The target is a flavin reductase like domain-containing protein from Frigoribacterium: MTLTTTLAPVDRSAFAVFPSGVAALAATGPAGPDGMVVSSFTVGASFDPPMVTFSARDDSATWARLREAPTLGVSVLAADQGELCLRLSSRTRAARFADVAYTTTPDGAVLLTGTPLRLECVVHREVPAGDHLVVILQVLGAEVDGSASPLVYHDTAFHSLQPIA

The starting nanobody, numbered sequentially along its chain, is: EVKLVESGGGLVQPGGSLRLSCAASGFLFGSYWNGWYRQTPGKQRDLVADIAMLNFIDYGDSVKGRFTISRDNTKNTVYLQMNSLKPEDTAVYYCAASNILDPSREYWGQGTQVTVSS

This is the structural model for those sequences.
């Protein structure tokens, strides 16, 4: 007996069941640090050279500014940084980096402190995909903090990890 | 598709109160900033109040202590309780939303008029 099924048309809410990390993309701009947060960040687009990806809307004003930076900082957020994520997503752009702890690289990448993973990157390629750009970043350098646990986004809520015994 | 519908505007005397409602559809409630901006003729839209998950709230300076934003997750609705209203609160009040993790697109309601006059 062969079992078959017909799948329903996609409801965008269906994607909420996929767990993701949360990454901040940040660089120094003309008016100071600038940045955005995404749940589309992933590793492993290439290992030699090392490349990572994320997706941004094709009309993102923040991405349009960030892509002009010589290098871009990527910070994978820690489990205790849910409020930082909310602050960086504020519609009041000037408030995004108020009271946010960060460091900069010589080329202007902005890296958030207390995060498990920090990358300095350059844009390798931007690939149109419907209403988004898939952005491929080449990693120039990385810093890891093994004591910090990552923030997880799942079912429209923030979670921390629990190891399976 | 995200859709925002405001209600509760109207005419009120100084010192009075109004409660605005913004019913949202087409998105998961906990993944959005959702709040209120206001605009008077010839001026930019100003933040009134904005709320996100974890009860993270921003207020505009001119309304702190007088206005309270709240959210009912079961009704997918954001409320603005406006107390001690002043003539300078007269404006069109817009409900707004943006995705926390894809903030490039903002959604706006059509606005509701609030008029405070003696």
């Amino acid at each position: 007996m062969t079992l078959t099924t017909t799948l329903a048309p996609v409801d965008r809410s269906a994607f909420a069941v996929f767990p993701s990390g949360v990454a901040a993309l940040a660089a120094t701009g003309p008016a100071g640090p600038d940045g955005m947060v995404v749940s589309s960040f992933t590793v492993g687009a290439s290992f030699d050279p090392p490349m990572v990806t994320f997706s941004a809307r094709d009309d993102s004003a923040t991405w349009a500014r960030l892509r002009e930076a010589p290098t871009l900082g990527v910070s994978v957020l820690a489990a205790d940084q849910g409020e930082l994520c909310l602050r960086l997503s504020s519609r009041t752009r000037a408030a995004r980096f108020a009271d946010v702890a960060y460091t900069t690289t010589p080329d202007g990448a902005v890296l958030l402190t207390g995060t498990p993973l920090r990358l300095e990157c350059v844009v390798h390629r931007e690939v149109p995909a419907g209403d988004h750009l898939v952005v491929i970043l080449q990693v120039l350098g990385a810093e890891v903090d093994g004591s910090a646990s990552p923030l997880v986004y799942h079912d429209t809520a923030f979670h921390s990890l629990q190891p399976i015994a | 598709e995200v859709k925002l519908v405001e209600s509760g505007g109207g005419l009120v005397q100084p010192g009075g109160s109004l409660r605005l409602s913004c019913a949202a559809s087409g998105f998961l409630f906990g993944s959005y900033w959702n709040g209120w901006y206001r605009q008077t003729p010839g001026k930019q839209r100003d933040l009134v109040a904005d709320i996100a998950m974890l009860n993270f709230i921003d207020y505009g300076d001119s309304v702190k202590g007088r206005f309270t934003i709240s959210r009912d997750n079961t009704k997918n609705t954001v409320y603005l309780q406006m107390n001690s209203l002043k003539p300078e609160d007269t404006a069109v009040y817009y409900c707004a939303a943006s995705n926390i993790l894809d903030p490039s697109r903002e959604y706006w309601g059509q606005g509701t008029q609030v008029t405070v006059s003696s």

Everything said here about structures and binding comes from computational prediction, not measurement.

We begin with L101F in the binder's CDR3. The starting design has no reliable pose, so we cannot say what Leu101 touches. Predicted binding is much stronger, and this candidate becomes the reference, the best design so far, on which we build. Phe101 rests against the target's Val22, Val37, Val38, Ser39, Cys85 and Tyr153. Its ring probably fills this largely hydrophobic patch better than leucine can.

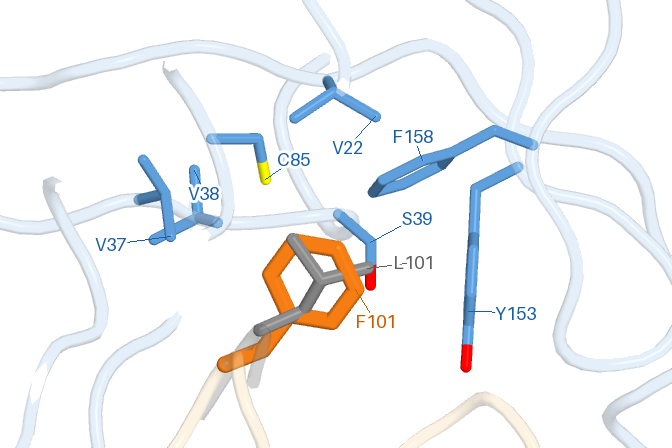
L101F, with the old side chain gray, the new one orange, and target residues including Val22, Val37 and Tyr153 blue. Dashes in these pictures mark polar contacts in a single prediction; some don't hold up in repeat predictions, and the text doesn't count them.

W33R replaces a CDR1 tryptophan that lies against the target's Leu86 and Ser90 and hydrogen-bonds to Ser89. The predicted effect is negative. Arginine hydrogen-bonds to Ser89 and the Leu86 backbone, but also meets target Arg91, which loses its salt bridge to binder Asp50. Bringing two positive charges together may be the cost.

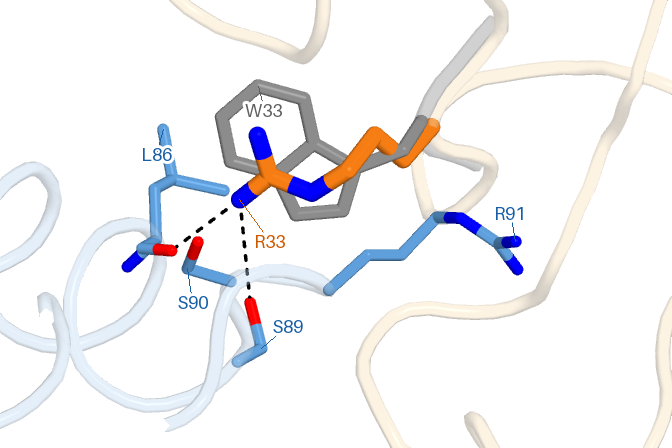
W33R beside target Leu86, Ser89, Ser90 and Arg91.

G35W/M53L changes a CDR1 glycine that grazes target Arg91 and a CDR2 methionine resting on target Leu86 and Phe158. Predicted binding is much weaker. Leu53 keeps the same partners and Trp35 presses on Arg91, while binder Trp33 loses its hold on target Ser90 and the Ser89 backbone. Crowding at position 35 is plausible, but either mutation could contribute.

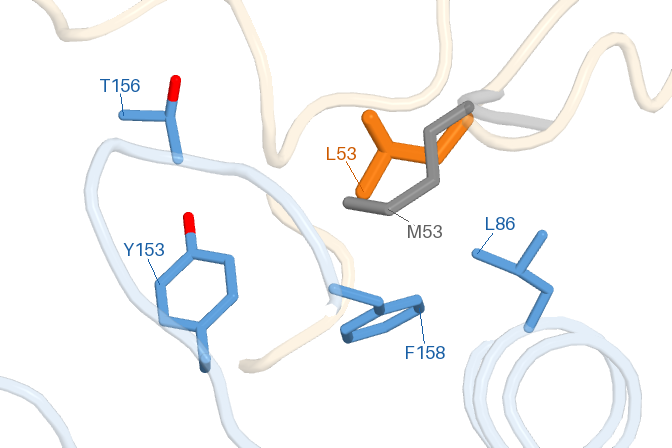
M53L with target Leu86 and Phe158.

In F56S/S98D, the original CDR2 phenylalanine covers the target's Glu83, Leu86 and Arg87, and the CDR3 serine touches its Arg91. The predicted effect is strongly negative, and no reliable pose remains. Losing a broad ring against the target helix could explain this, though we cannot separate the two mutations.

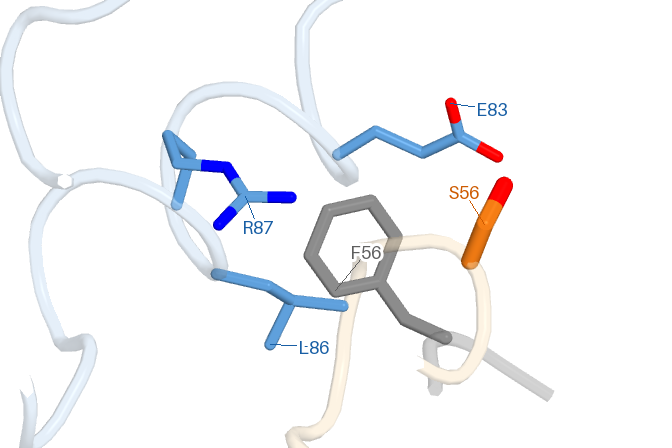
F56S laid onto the reference pose, near target Glu83, Leu86 and Arg87.

F56Y adds a hydroxyl to that same ring on the helix. Predicted binding is essentially unchanged, so the reference keeps phenylalanine. Tyrosine preserves the packing and adds a hydrogen bond to target Arg87. That bond may simply replace one with water, for little net gain.

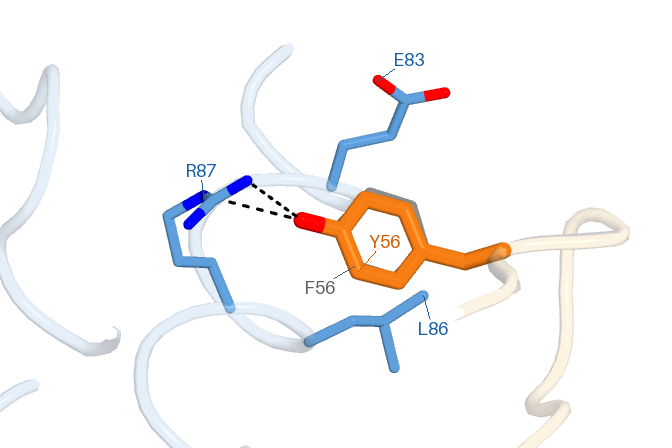
F56Y against target Glu83, Leu86 and Arg87.

G30I alters a CDR1 glycine that only brushes target Thr156. Here predicted binding is weaker. Isoleucine makes no more of that contact, and binder Trp33 gains one with target Arg91, so the contacts do not explain the result. Perhaps the loop needs glycine's backbone freedom.

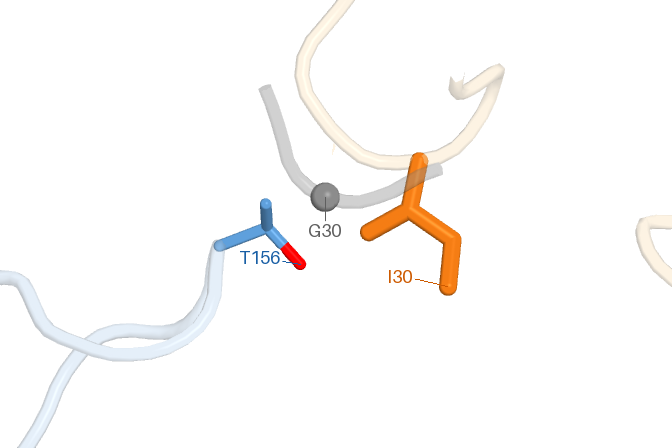
G30I near target Thr156.

S31A/S98G removes two binder hydroxyls: Ser31 in CDR1 lightly touches the target's Tyr153 and Thr156, and Ser98 lies against its Arg91. Much weaker binding is predicted. Ala31 settles on Tyr153 and hydrogen-bonds to it through its own backbone, but Gly98 has no lasting contact, and binder Trp33 leaves target Leu86. The losses apparently outweigh the gain.

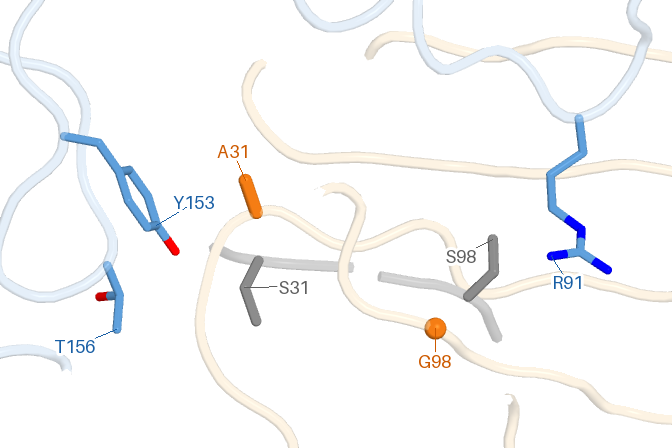
S31A/S98G with target Arg91, Tyr153 and Thr156.

Next is D58N/Y107P. Asp58 in CDR2 forms a salt bridge with target Arg87, while Tyr107 in CDR3 has no regular partner on the target. The predicted effect is negative. Neither new residue engages the target, and binder Asp50 loses its bridge to target Arg91, although contacts with the target's Arg91 and His132 appear elsewhere. Lost charge pairs or proline's backbone constraint could be responsible.

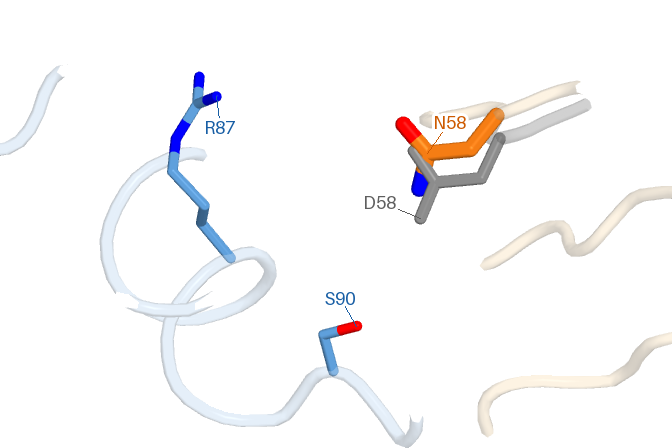
D58N beside target Arg87 and Ser90.

F27Q/A96D replaces a CDR1 phenylalanine without lasting target contact and a CDR3 alanine that just reaches target Arg91. Predicted binding comes out weaker, even though Asp96 forms a salt bridge with Arg91. Gln27 remains unengaged, and binder Arg105 approaches the like-charged target Arg12. That repulsion, or lost support within CDR1, might outweigh the new bridge.

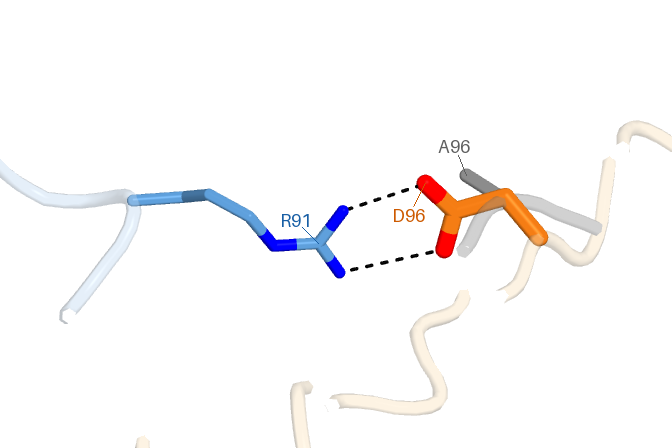
A96D with target Arg91.

W33L returns to the binder tryptophan that contacts the target's Leu86, Ser89 and Ser90. The predicted effect is strongly negative, leaving no dependable pose. Leucine's side chain cannot hydrogen-bond, whereas arginine kept a bond to Ser89 and cost less. This suggests that the position needs both a broad surface and a hydrogen-bond donor.

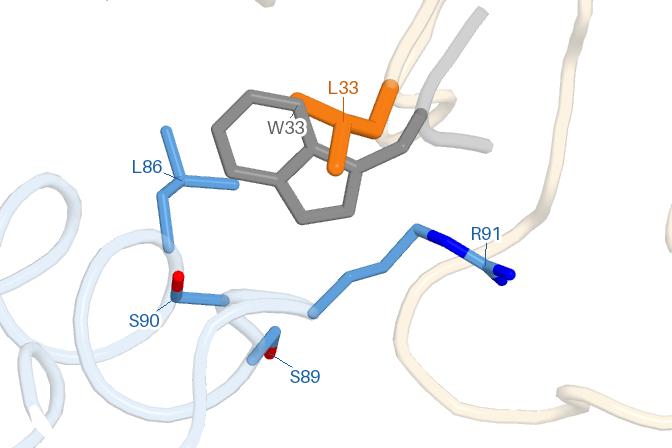
W33L among target Leu86, Ser89, Ser90 and Arg91.

F101Y puts a hydroxyl on the CDR3 ring that sits among the target's Val22, Val37, Val38 and their neighbors. Predicted binding is far weaker, and the binder can no longer be placed reliably. The patch probably lacks the room or the polar partner for a hydroxyl, although the same mutation was tolerated at binder position 56.

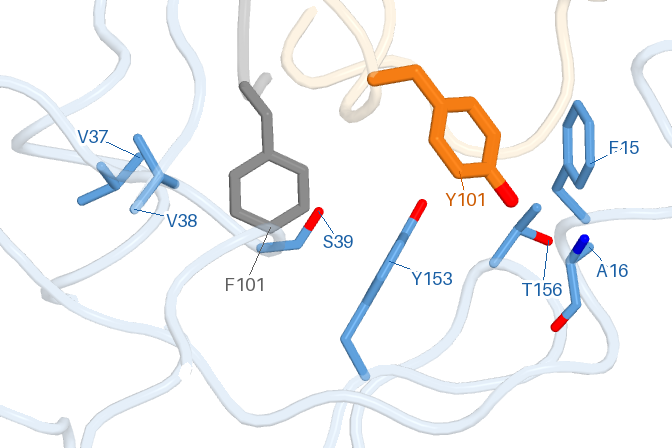
F101Y laid onto the reference pose, near target Val37, Val38, Ser39 and Tyr153.

With D50I/S104A we change the CDR2 aspartate paired with target Arg91 and a CDR3 serine hydrogen-bonded to target Arg57. This has a large negative predicted effect. Both interactions disappear, and the binder's Trp33 and Phe56 lose some contacts too. Its Tyr37 and Glu106 pick up Arg91, apparently without making up the difference.

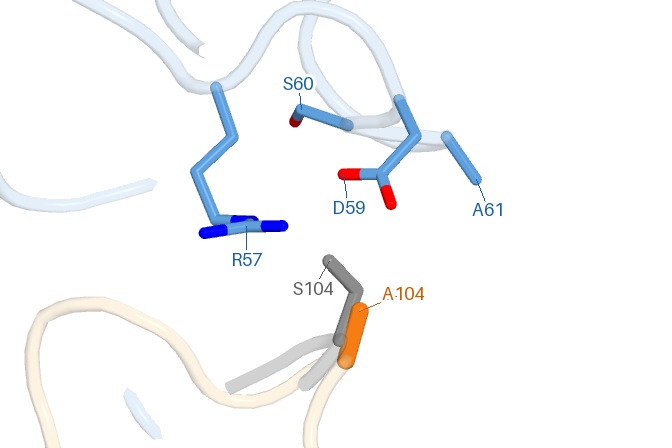
S104A near target Arg57, Asp59, Ser60 and Ala61.

D58E/S104D lengthens the binder aspartate that pairs with target Arg87 and puts a charge in place of the serine bonded to target Arg57. Predicted binding is stronger, and both mutations join the reference. Glu58 now hydrogen-bonds to target Ser90, while Asp104 bonds to the target's Ser60 and Thr62 and the backbone of Ala61 and Thr62. A carboxylate suits such hydroxyl and amide donors at the start of a helix, though the gain belongs to the pair.

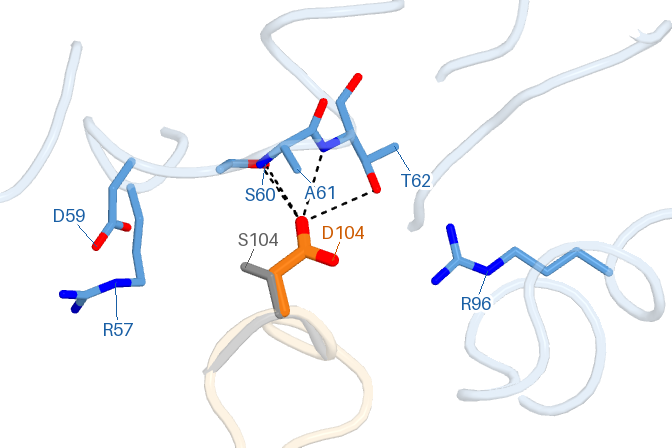
S104D with target Arg57, Ser60, Ala61, Thr62 and Arg96.

On this reference, D50I alone replaces the aspartate bridging to target Arg91. Predicted binding is much weaker. Isoleucine finds no stable partner, binder Phe56 slips off target Glu83 and Arg87, and binder Glu58 loses its hydrogen bond. Arg91 pairs with binder Glu106 instead, which suggests that the location of the negative charge matters.

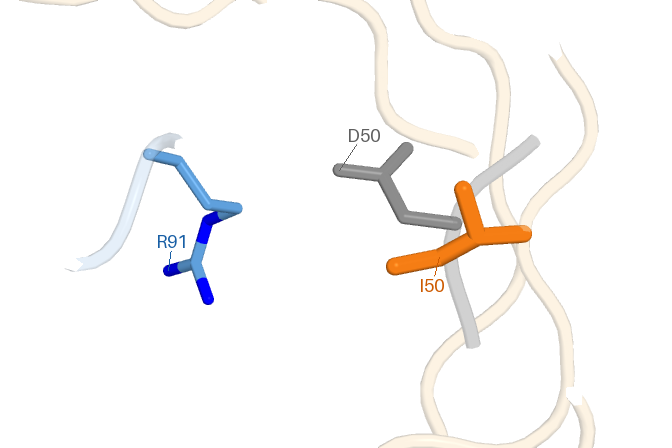
D50I beside target Arg91.

S31G/E106I changes the CDR1 serine, now resting on target Tyr153, and a CDR3 glutamate that only skims target Arg91. The predicted effect is positive, and this candidate becomes the reference. Both new residues touch the target only lightly. Elsewhere, the binder's Tyr37 and Ala52 lose contacts, but its Trp33 gains packing and its Ser98 a hydrogen bond with Arg91, and its Pro103 meets target Ser89. The benefit may be indirect, through a resettling of the loops.

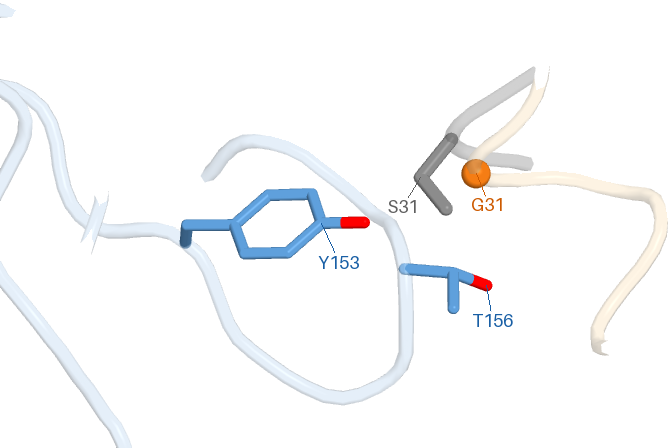
S31G near target Tyr153 and Thr156.

G35E places an acid at the binder glycine bordering target Arg91. Far weaker binding is predicted. Glu35 forms no salt bridge and merely brushes target Thr92, while the binder's Trp33 and Glu58 lose contacts. Both larger residues tried here coincide with Trp33 losing its bond to the target's Ser89 backbone, so space is probably tight.

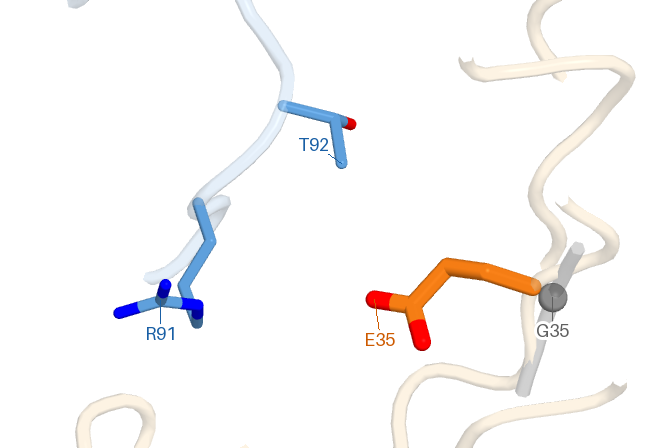
G35E with target Arg91 and Thr92.

In D104A/I106Q, the original aspartate hydrogen-bonds to the target's Ala61 and Thr62 and, in this reference, pairs with its Arg96; the isoleucine grazes its Arg91. The predicted effect is negative. Ala104 holds none of the aspartate's contacts, and Gln106 leans on Arg91 while binder Ser98 lets go of it. Either mutation could account for the decline.

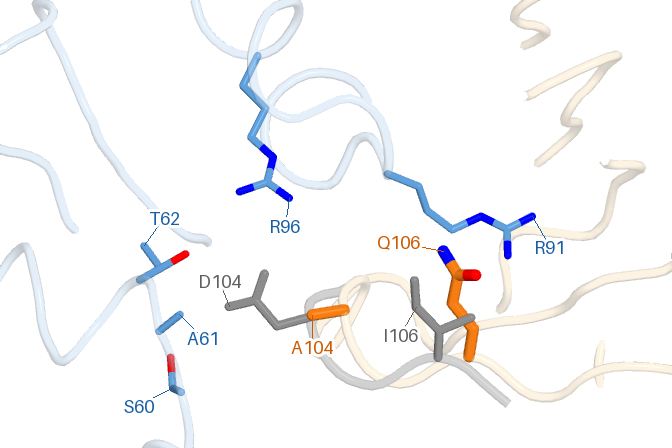
D104A/I106Q with target Ala61, Thr62, Arg91 and Arg96.

The best design overall carries S31G/D58E/L101F/S104D/E106I, and its predicted binding is much stronger than that of the start: EVKLVESGGGLVQPGGSLRLSCAASGFLFGGYWNGWYRQTPGKQRDLVADIAMLNFIEYGDSVKGRFTISRDNTKNTVYLQMNSLKPEDTAVYYCAASNIFDPDRIYWGQGTQVTVSS

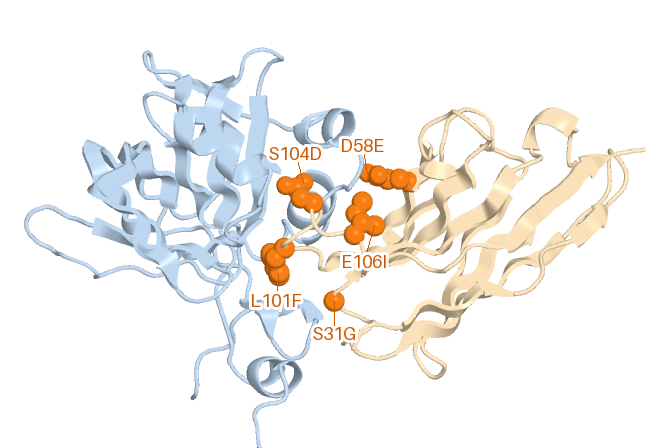
The final complex, with the target pale blue, the binder pale orange and the side chains that differ from the start as orange spheres.

So what does this target want from a binder? The predictions favor phenylalanine at binder position 101, over leucine or tyrosine, for the valine-rich patch. They favor tryptophan at 33, packing and hydrogen-bonding around target Ser89, and an aromatic ring at 56, which joins the binder's Met53, Leu54 and Ile100 around target Leu86. They favor aspartate at 50 to pair with target Arg91, with glycine at 35 leaving room nearby. On the less direct evidence of paired mutations, they also favor serine at 98 and aspartate at 104, the latter facing the target's Ala61, Thr62 and Arg96.

The predictions argue against bulk at binder positions 30 and 35, arginine or leucine at 33, a hydroxyl at 101 and removal of the charge at 50. In these models, a new hydrogen bond or salt bridge is no guarantee of improvement, so judge each mutation also by what happens to the contacts around it.